Side-chain substitutions in a minibinder against a LuxR-family regulator

A phenylalanine projecting from a helix is the landmark of this site on the target, a two-component transcriptional regulator of the LuxR family. Leucine and methionine side chains flank it, with arginines and glutamates nearby. The 66-residue binder lays two helices across this surface.

Target sequence: MLSALIVEDHEESRDWLAGLLEEAFPDIVVESVGTLAGAEAILSVRSFSLALVDISLPDGCGVDLVKSLNRSAQETYVVMATIHDDDGHLFAALQAGAHGYLLKDQPRARLRSQLQGIARGEPPLSPSVARRMLRHFRRMESSAEEVPDLSERETEVLRLLARGFTRTDIAGALGIAASTVATYTKSIYRKLGVSGRAEAALQAARLGVVNSDH

Starting binder: SRARRRFRRKVRELEFALALYERQERRGDEDGGEDVDDATESFLYEALAEAYEAYKAFLAEERRRR

Predicted complex (target, then binder):
């Protein structure tokens, strides 16, 4: 028997979401609560297959409930159902382990289809949420690829700097003058936006230029 | 890392899928037509699911490095 918990502070919104779930899953049993405390109380005595959780609740943030559910042994599929579409809330929900993120201002037919997709292994995420997730992912990817202008030689020098080699050692290893290494180092620092070797080494690790395992 | 490389690849695939979706959405708006077709939408959701799984694996790897 599929069962769902709705955590949403407005009665009209709870009724609306319950109807949506019943349209998506005709045999689903739905319960609803208006607060985080209410959600914690019912979860202490019952399990649910699915939870729709609003972010803004009178006694706190719904993202905290997601964190709590992930720390428990319960296998509840948790979807945020909210009007909040900013990156901060989206990112916090994803990091907390939410399985999906629905924007309640989307057409009802689309929301129903997204919920139905859960049975097919499709995360209930709208295209607008997908764009925001992509922006976030690219920011993390860009942080890892912060060397688009480094030449092959500059990359080699950065790798050796990150491993703790001195300029003289780098020069010897690469078969070039120490003054040439200094030139590369200056260029690397400018391109990475850092002022010293320690910061450069940190960036090299973040960008995947360094393999610390031998 | 392997999780990081997979994440990067899935992000690029998601970007491609989203571009296709958005292109079709714009054409629908210009013609006064309907939403994006089911195949294009399904492709986006598949790419998104895969990118999200790769993201979770990447985060899990970051935690284990401690």
């Amino acid at each position: 028997m599929l069962s769902a918990l709705i955590v949403e502070d407005h009665e009209e919104s709870r009724d609306w979401l319950a109807g949506l779930l019943e349209e998506a899953f005709p045999d689903i049993v739905v319960e609803s609560v208006g607060t985080l405390a209410g959600a914690e109380a019912i979860l202490s005595v019952r399990s649910f297959s699915l939870a729709l959780v609003d972010i803004s609740l009178p006694d706190g943030c719904g993202v905290d409930l997601v964190k709590s559910l992930n720390r428990s042994a319960q296998e509840t599929y948790v979807v945020m159902a909210t009007i909040h579409d900013d990156d901060g809330h989206l990112f916090a929900a994803l990091q907390a382990g939410a399985h999906g993120y629905l924007l309640k201002d989307q057409p009802r037919a689309r929301l129903r289809s997204q919920l139905q997709g859960i049975a097919r292994g499709e995360p209930p995420l709208s295209p607008s949420v997908a764009r925001r997730m992509l922006r976030h992912f690219r920011r993390m990817e860009s942080s890892a690829e912060e060397v688009p202008d480094l030449s092959e030689r500059e990359t080699e020098v950065l790798r050796l700097l990150a491993r703790g080699f001195t300029r003289t050692d780098i020069a010897g290893a690469l078969g070039i003058a120490a003054s040439t290494v200094a030139t590369y180092t200056k260029s690397i620092y400018r391109k990475l936006g850092v002022s010293g070797r320690a910061e450069a080494a940190l960036q090299a690790a973040r960008l995947g230029v360094v393999n610390s395992d031998h | 890392s392997r999780a990081r490389r997979r994440f990067r690849r899935k992000v690029r695939e998601l970007e491609f899928a989203l571009a296709l979706y958005e292109r079709q959405e714009r054409r629908g708006d210009e013609d006064g037509g309907e939403d994006v077709d089911d195949a294009t939408e399904s492709f986006l959701y598949e790419a998104l699911a895969e990118a999200y799984e790769a993201y979770k694996a990447f985060l899990a790897e970051e935690r284990r490095r401690r």

All structures and effects described here come from computation, and none has been measured in an experiment. Each round modifies the parent, meaning the best design so far, and is judged against it. Substitutions are always in the binder.

1. E15I and Y21M alter helix 1, where E15 rests on target L134 and forms a salt bridge with R138, while Y21 touches target P127 and hydrogen-bonds to R110. Swapped into the parent, the pair severely impairs predicted binding and is dropped. The variant cannot be placed reliably on the target. Removing both polar links may be the cause, but the two effects cannot be separated.

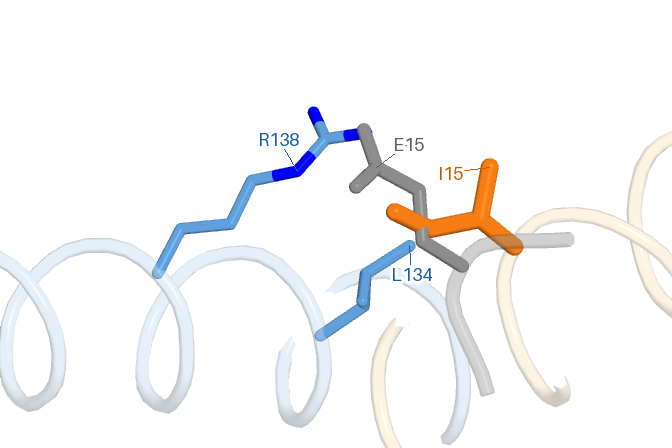
E15I beside target L134 and R138, with the old side chain gray, the new one orange and target residues blue. Only one of the repeated predictions is pictured each time, with dashes for its possible hydrogen bonds; the discussion ignores those that don't recur across predictions.

2. E22S shortens the salt-bridge partner of target R131, and F58L replaces a helix 2 ring lying against target M140. As a result, predicted affinity is essentially neither gained nor lost, and the parent stays. S22 hydrogen-bonds to R131, while L58 only grazes M140. Binder E25 picks up a salt bridge to R131, which may compensate for the missing glutamate.

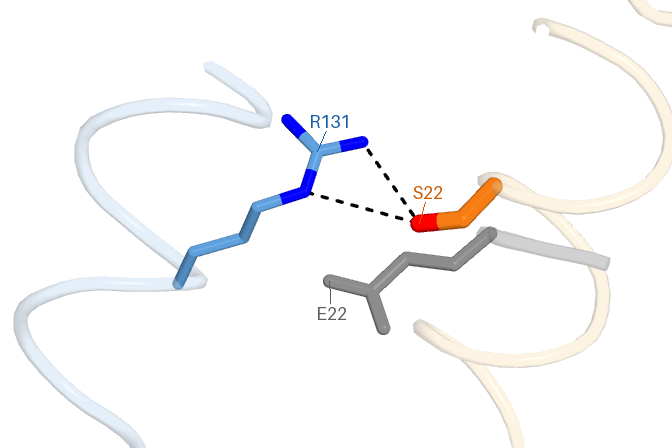
E22S beside target R131.

3. Y55I puts a branched aliphatic side chain in place of a helix 2 tyrosine that contacts target F137 and M140. Should it be adopted, the target is expected to be held about equally tightly, so Y55 remains. I55 keeps the F137 contact, and the binder shifts, bringing its L18 onto target P127 and its R4 off target A144. A ring at position 55 seems dispensable in this parent.

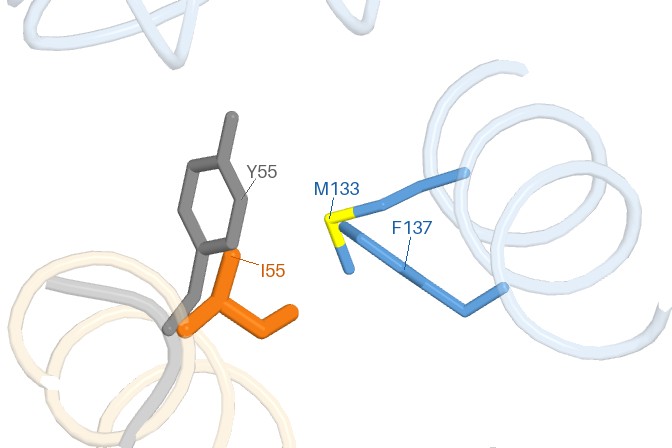
Y55I near target M133 and F137, with the old binder superimposed on the new pose.

4. L14F enlarges a helix 1 residue touching target L134 and F137. Alongside it, Y52L replaces a helix 2 tyrosine that meets target L94 and M133 and hydrogen-bonds to the A98 backbone. When introduced together, they improve predicted binding, and both are carried forward. F14 extends its reach to target A130 and M133, while L52 retains only L94. The broader nonpolar coverage plausibly outweighs the lost hydrogen bond, although neither substitution is tested alone.

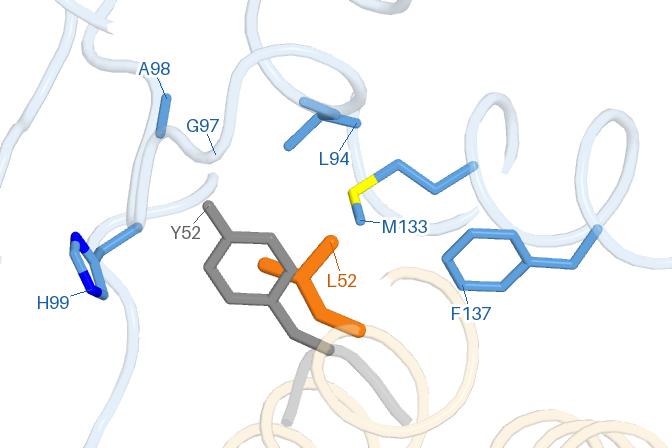
Y52L among target L94, G97, A98, H99, M133 and F137.

5. L18M changes a helix 1 leucine seated against target A130, R131 and L134, and E41R reverses the charge of a helix 2 residue with no stable target contact in this parent. For modelled binding, the pair is beneficial, and the variant becomes the parent. M18 has the same neighbours as the leucine, R41 finds no lasting partner, and binder L48 regains target A130. The contacts explain little here; methionine's flexibility or the altered overall charge could contribute.

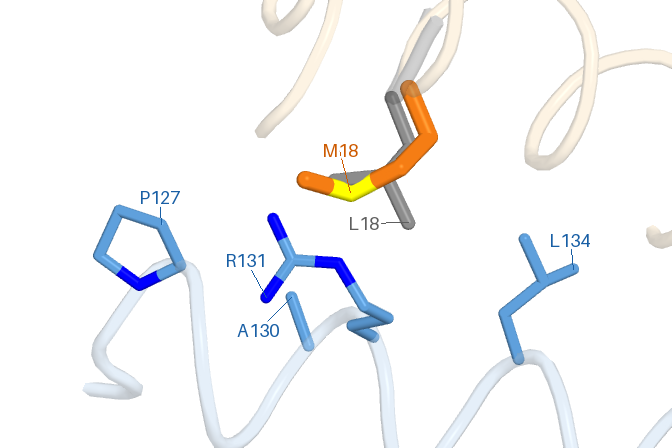
L18M against target P127, A130, R131 and L134.

6. F14E puts an acid where the ring covers target A130, M133, L134 and F137, while M18I changes the neighbour touching target A130, R131 and L134. Swapped in, these substitutions sharply weaken predicted binding and are discarded. No dependable bound arrangement emerges. Burying a carboxylate against nonpolar side chains is generally costly, which offers a likely explanation, though the β-branched isoleucine may also fit poorly.

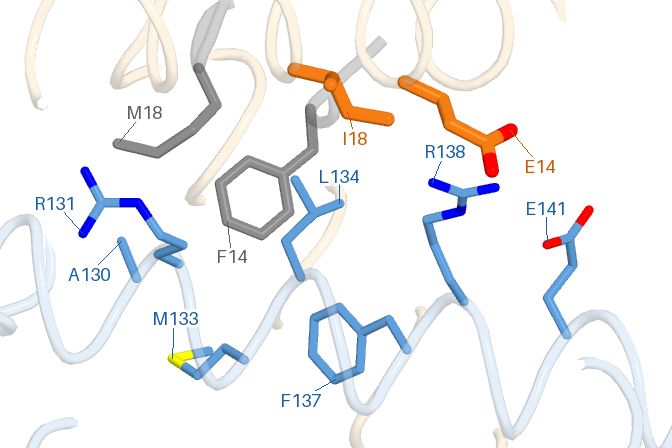
F14E and M18I overlaid on the earlier design's pose, near target A130, R131, M133, L134 and F137.

7. E15Q removes the charge from the residue that leans on target L134 and pairs with R138. As a result, computed affinity hardly moves, and the parent keeps E15. Q15 lies against both target residues without the salt bridge. This suggests that the charge is not essential when a polar side chain of similar length fills the space.

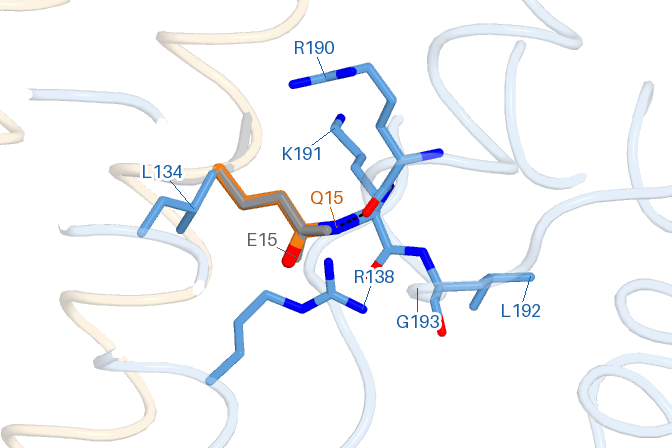
E15Q near target L134, R138 and G193, with the old binder superimposed on the new pose.

8. E15P replaces that same partner of target L134 and R138, and A49R enlarges a helix 2 alanine facing target P123. Should both be adopted, the target is predicted to be held far more weakly, so neither is kept. The modelled complex is too uncertain to read contacts from. Proline lacks the backbone NH that a helix uses for hydrogen bonding, and arginine may crowd P123, so either could be responsible.

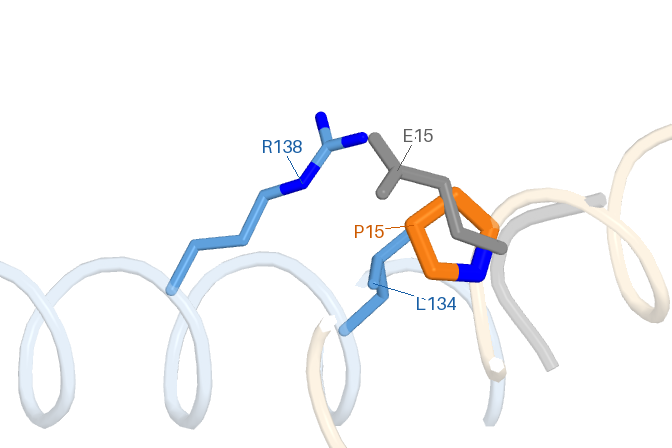
E15P beside target L134 and R138.

9. F7M replaces a helix 1 ring resting on target F137, M140 and E141. Y45L replaces a helix 2 tyrosine that touches target E122 and hydrogen-bonds to the L125 backbone. When introduced into this binder, they impair predicted binding, and the parent stands. M7 merely brushes E141, while L45 meets target P123 and L125 without the hydrogen bond. Reduced coverage of F137 and M140 is a plausible cost, but this round cannot apportion it.

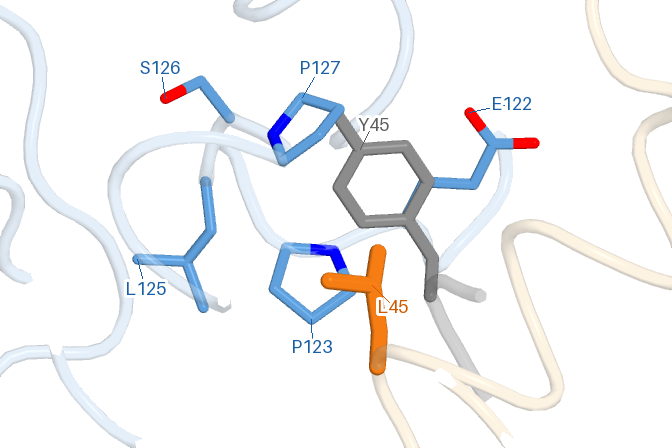
Y45L near target E122, P123, L125, S126 and P127.

10. K56W exchanges a helix 2 lysine, which touches G97 in a target loop, for tryptophan. For predicted binding, this is strongly beneficial, and W56 joins the parent. It spreads over target G97, A98 and H99 and hydrogen-bonds to the L94 backbone, although binder Y55 loses a hydrogen bond to target Q95. As the only substitution, K56W earns the credit. The indole probably suits this spot because it offers a broad, rigid face together with a hydrogen-bond donor.

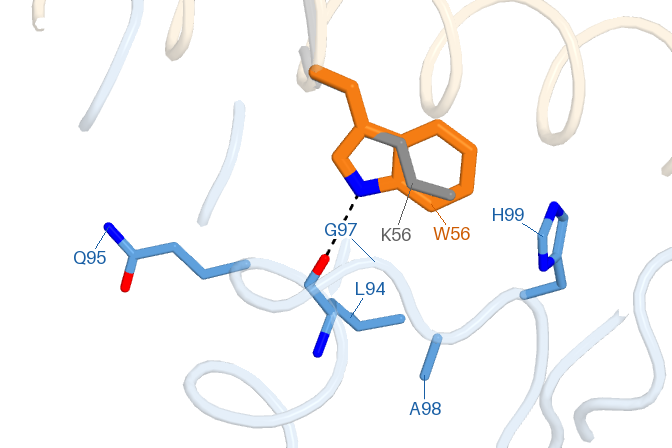
K56W among target L94, Q95, G97, A98 and H99, with the old binder superimposed on the new pose.

11. R12N changes a helix 1 residue that has no consistent target partner in this parent, while Y45L removes the tyrosine contacting target E122, P123 and the L125 backbone. Swapped into the parent, they leave predicted binding about the same and are not retained. The binder shifts, N12 hydrogen-bonds to target R138, and L45 keeps only E122. New polar links, from binder E25 to target R131 and binder S42 to target E122, may offset the tyrosine's removal.

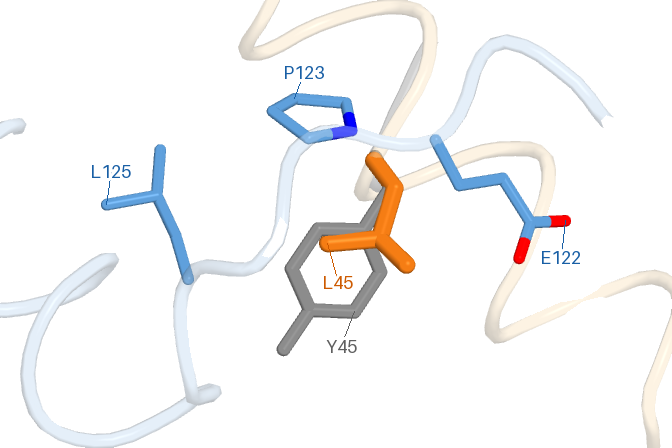
Y45L near target E122, P123 and L125, with the old binder superimposed on the new pose.

12. D29R reverses a helix 1 charge that makes no persistent target contact. W56R replaces the indole that covers target G97, A98 and H99 and bonds to the L94 backbone. As a result, predicted affinity falls, and the parent is unchanged. R29 remains unengaged, while R56 hydrogen-bonds to the L94 and A98 backbones but lies against only G97. Backbone hydrogen bonds apparently do not replace the ring's coverage, though a longer-range effect of D29R remains possible.

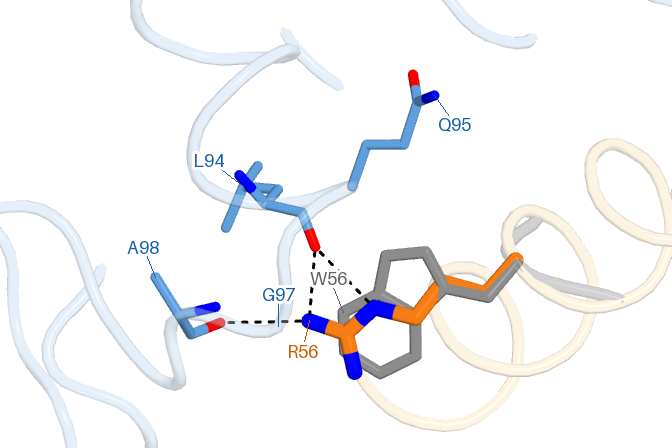
W56R near target L94, Q95, G97 and A98, with the old binder superimposed on the new pose.

13. F14W enlarges the ring on target A130, M133, L134 and F137, and E15Q neutralizes the side chain beside target L134 and R138. Should these be adopted, a much weaker hold is expected, so both are rejected. W14 keeps the same neighbours and Q15 hydrogen-bonds to target R138 and the G193 backbone. However, the binder shifts: its L48 leaves target A130 and M133, and its A51 leaves F137. Since E15Q alone has little predicted effect in round 7, the likelier cause is an oversized indole displacing helix 2.

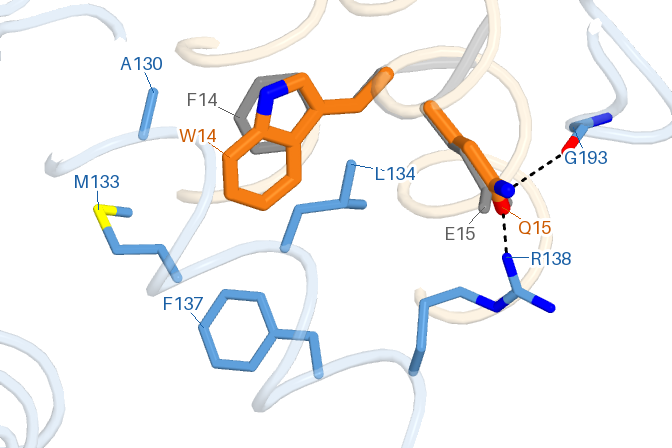
F14W and E15Q near target A130, M133, L134, F137, R138 and G193, with the old binder superimposed on the new pose.

14. L48Y puts a ring where a helix 2 leucine nestles among target P123, L125, A130 and M133. Y55F removes the hydroxyl from the residue on target F137 and M140. When introduced, the pair weakens modelled binding and is set aside. Y48 trades A130 for F137, F55 adds target Q95, and binder F14 loses M133. Tyrosine may crowd the centre of the interface, although Y55F cannot be cleared of a role.

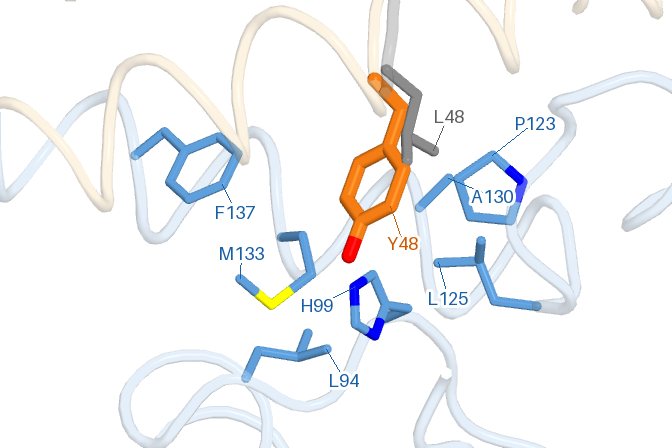
L48Y among target P123, L125, A130, M133 and F137.

15. M18L restores leucine where methionine touches target P127, A130, R131 and L134, and W56R replaces the tryptophan on target L94, G97, A98 and H99. For predicted binding, this combination is very harmful, and it goes no further. L18 reaches only A130 and R131, R56 skims the target, and binder L48 loses target P123 and A130. The drop exceeds that in round 12, hinting that M18 matters, though R56 also sits differently and D29R is absent.

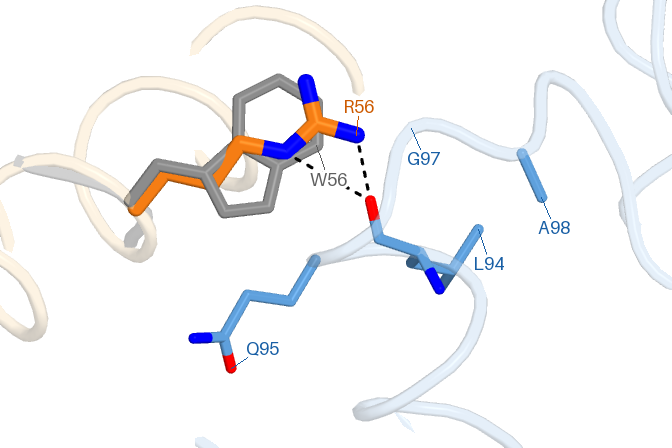
W56R beside target L94, Q95, G97 and A98, with the old binder overlaid on the new pose.

16. E22D shortens the acid paired with target R131, and Y45L removes the ring at target E122 and P123 along with its bond to the L125 backbone. Swapped in, they do not appreciably alter predicted binding, and the parent stays. D22 preserves the salt bridge, while L45 touches only E122. As in round 11, binder E25 and S42 engage target R131 and E122, respectively, and may compensate. These two results make F7M the stronger suspect in round 9, albeit in a different parent.

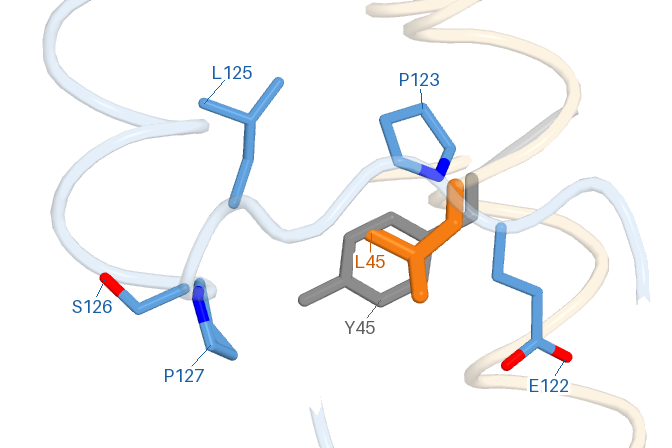
Y45L beside target E122, P123, L125, S126 and P127.

17. E15D shortens the acid contacting target L134 and R138, while Y55M replaces the ring on target F137 and M140. As a result, predicted affinity drops steeply, and neither is kept. Yet D15 retains both partners, salt bridge included, and M55 keeps its neighbours while adding target L94 and Q95. Binder V11 does lose target R138, but the contacts do not account for so large a decline.

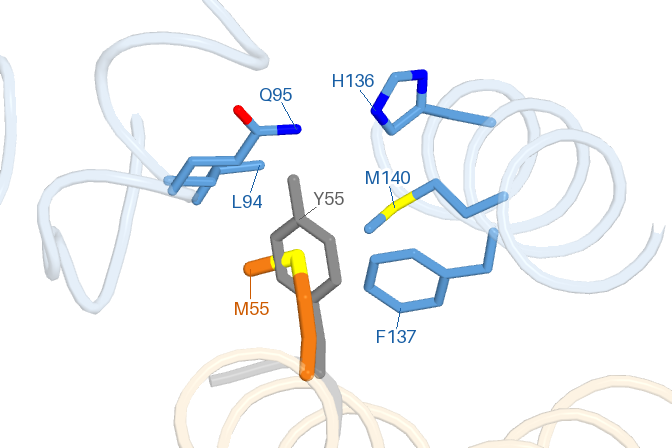
Y55M among target L94, Q95, H136, F137 and M140.

18. V11L enlarges a helix 1 valine touching target F137 and R138, and M18Y puts a ring in place of the methionine on target P127, A130, R131 and L134. Should both be adopted, the target is expected to be held far more weakly, so the parent is retained. L11 trades R138 for target E141, and Y18 keeps only R131 and L134. Binder F14, L48 and A51 lose target M133, A130 and F137, respectively, suggesting that added bulk at one or both positions unseats the central side chains.

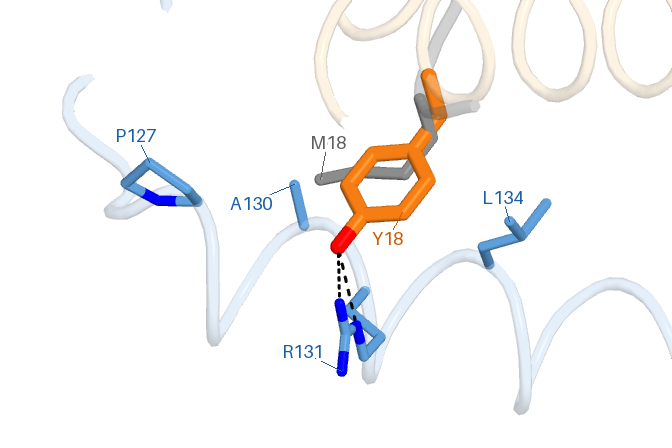
M18Y against target P127, A130, R131 and L134.

The best design overall is the one from round 10, carrying L14F, L18M, E41R, Y52L and K56W. It is predicted to bind far better than the starting binder, and its interface is modelled with confidence.

Final binder: SRARRRFRRKVREFEFAMALYERQERRGDEDGGEDVDDATRSFLYEALAEALEAYWAFLAEERRRR

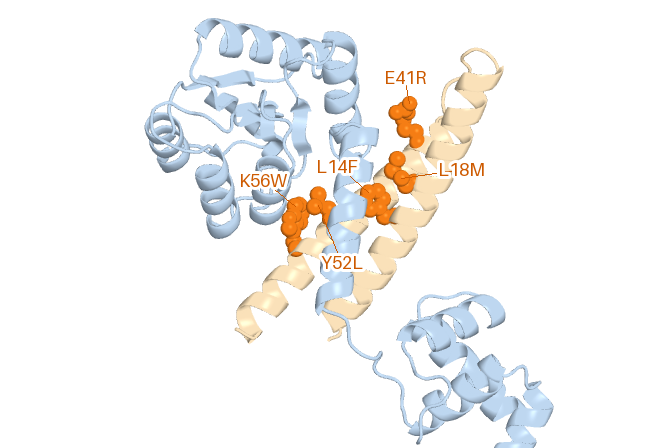
The whole final complex, with the target pale blue, the binder pale orange and the side chains that differ from the start as orange spheres.

For this target, the predictions favor a closely fitted nonpolar centre over target A130, M133, L134 and F137. The binder supplies it with phenylalanine at 14, flexible methionine at 18 and leucine at 48, while its F7, V11, A51 and Y55 surround target F137. The clearest single predicted gain is tryptophan at binder position 56, covering target G97 to H99 and hydrogen-bonding to the L94 backbone. Binder L52 and R41 arrive in favorable pairs, so their individual value is unknown.

The edges look more forgiving. Binder position 15 accepts glutamate or glutamine opposite target R138, and variants with serine or aspartate at 22, facing target R131, or leucine at 45 can match their parent's predicted binding. The cautions all come from paired substitutions and are therefore less certain. The predictions favor avoiding an acid or tryptophan at 14, extra bulk at 11, 18, 48 and 49, proline, isoleucine or aspartate at 15, and loss of the aromatic rings at 7 and 56.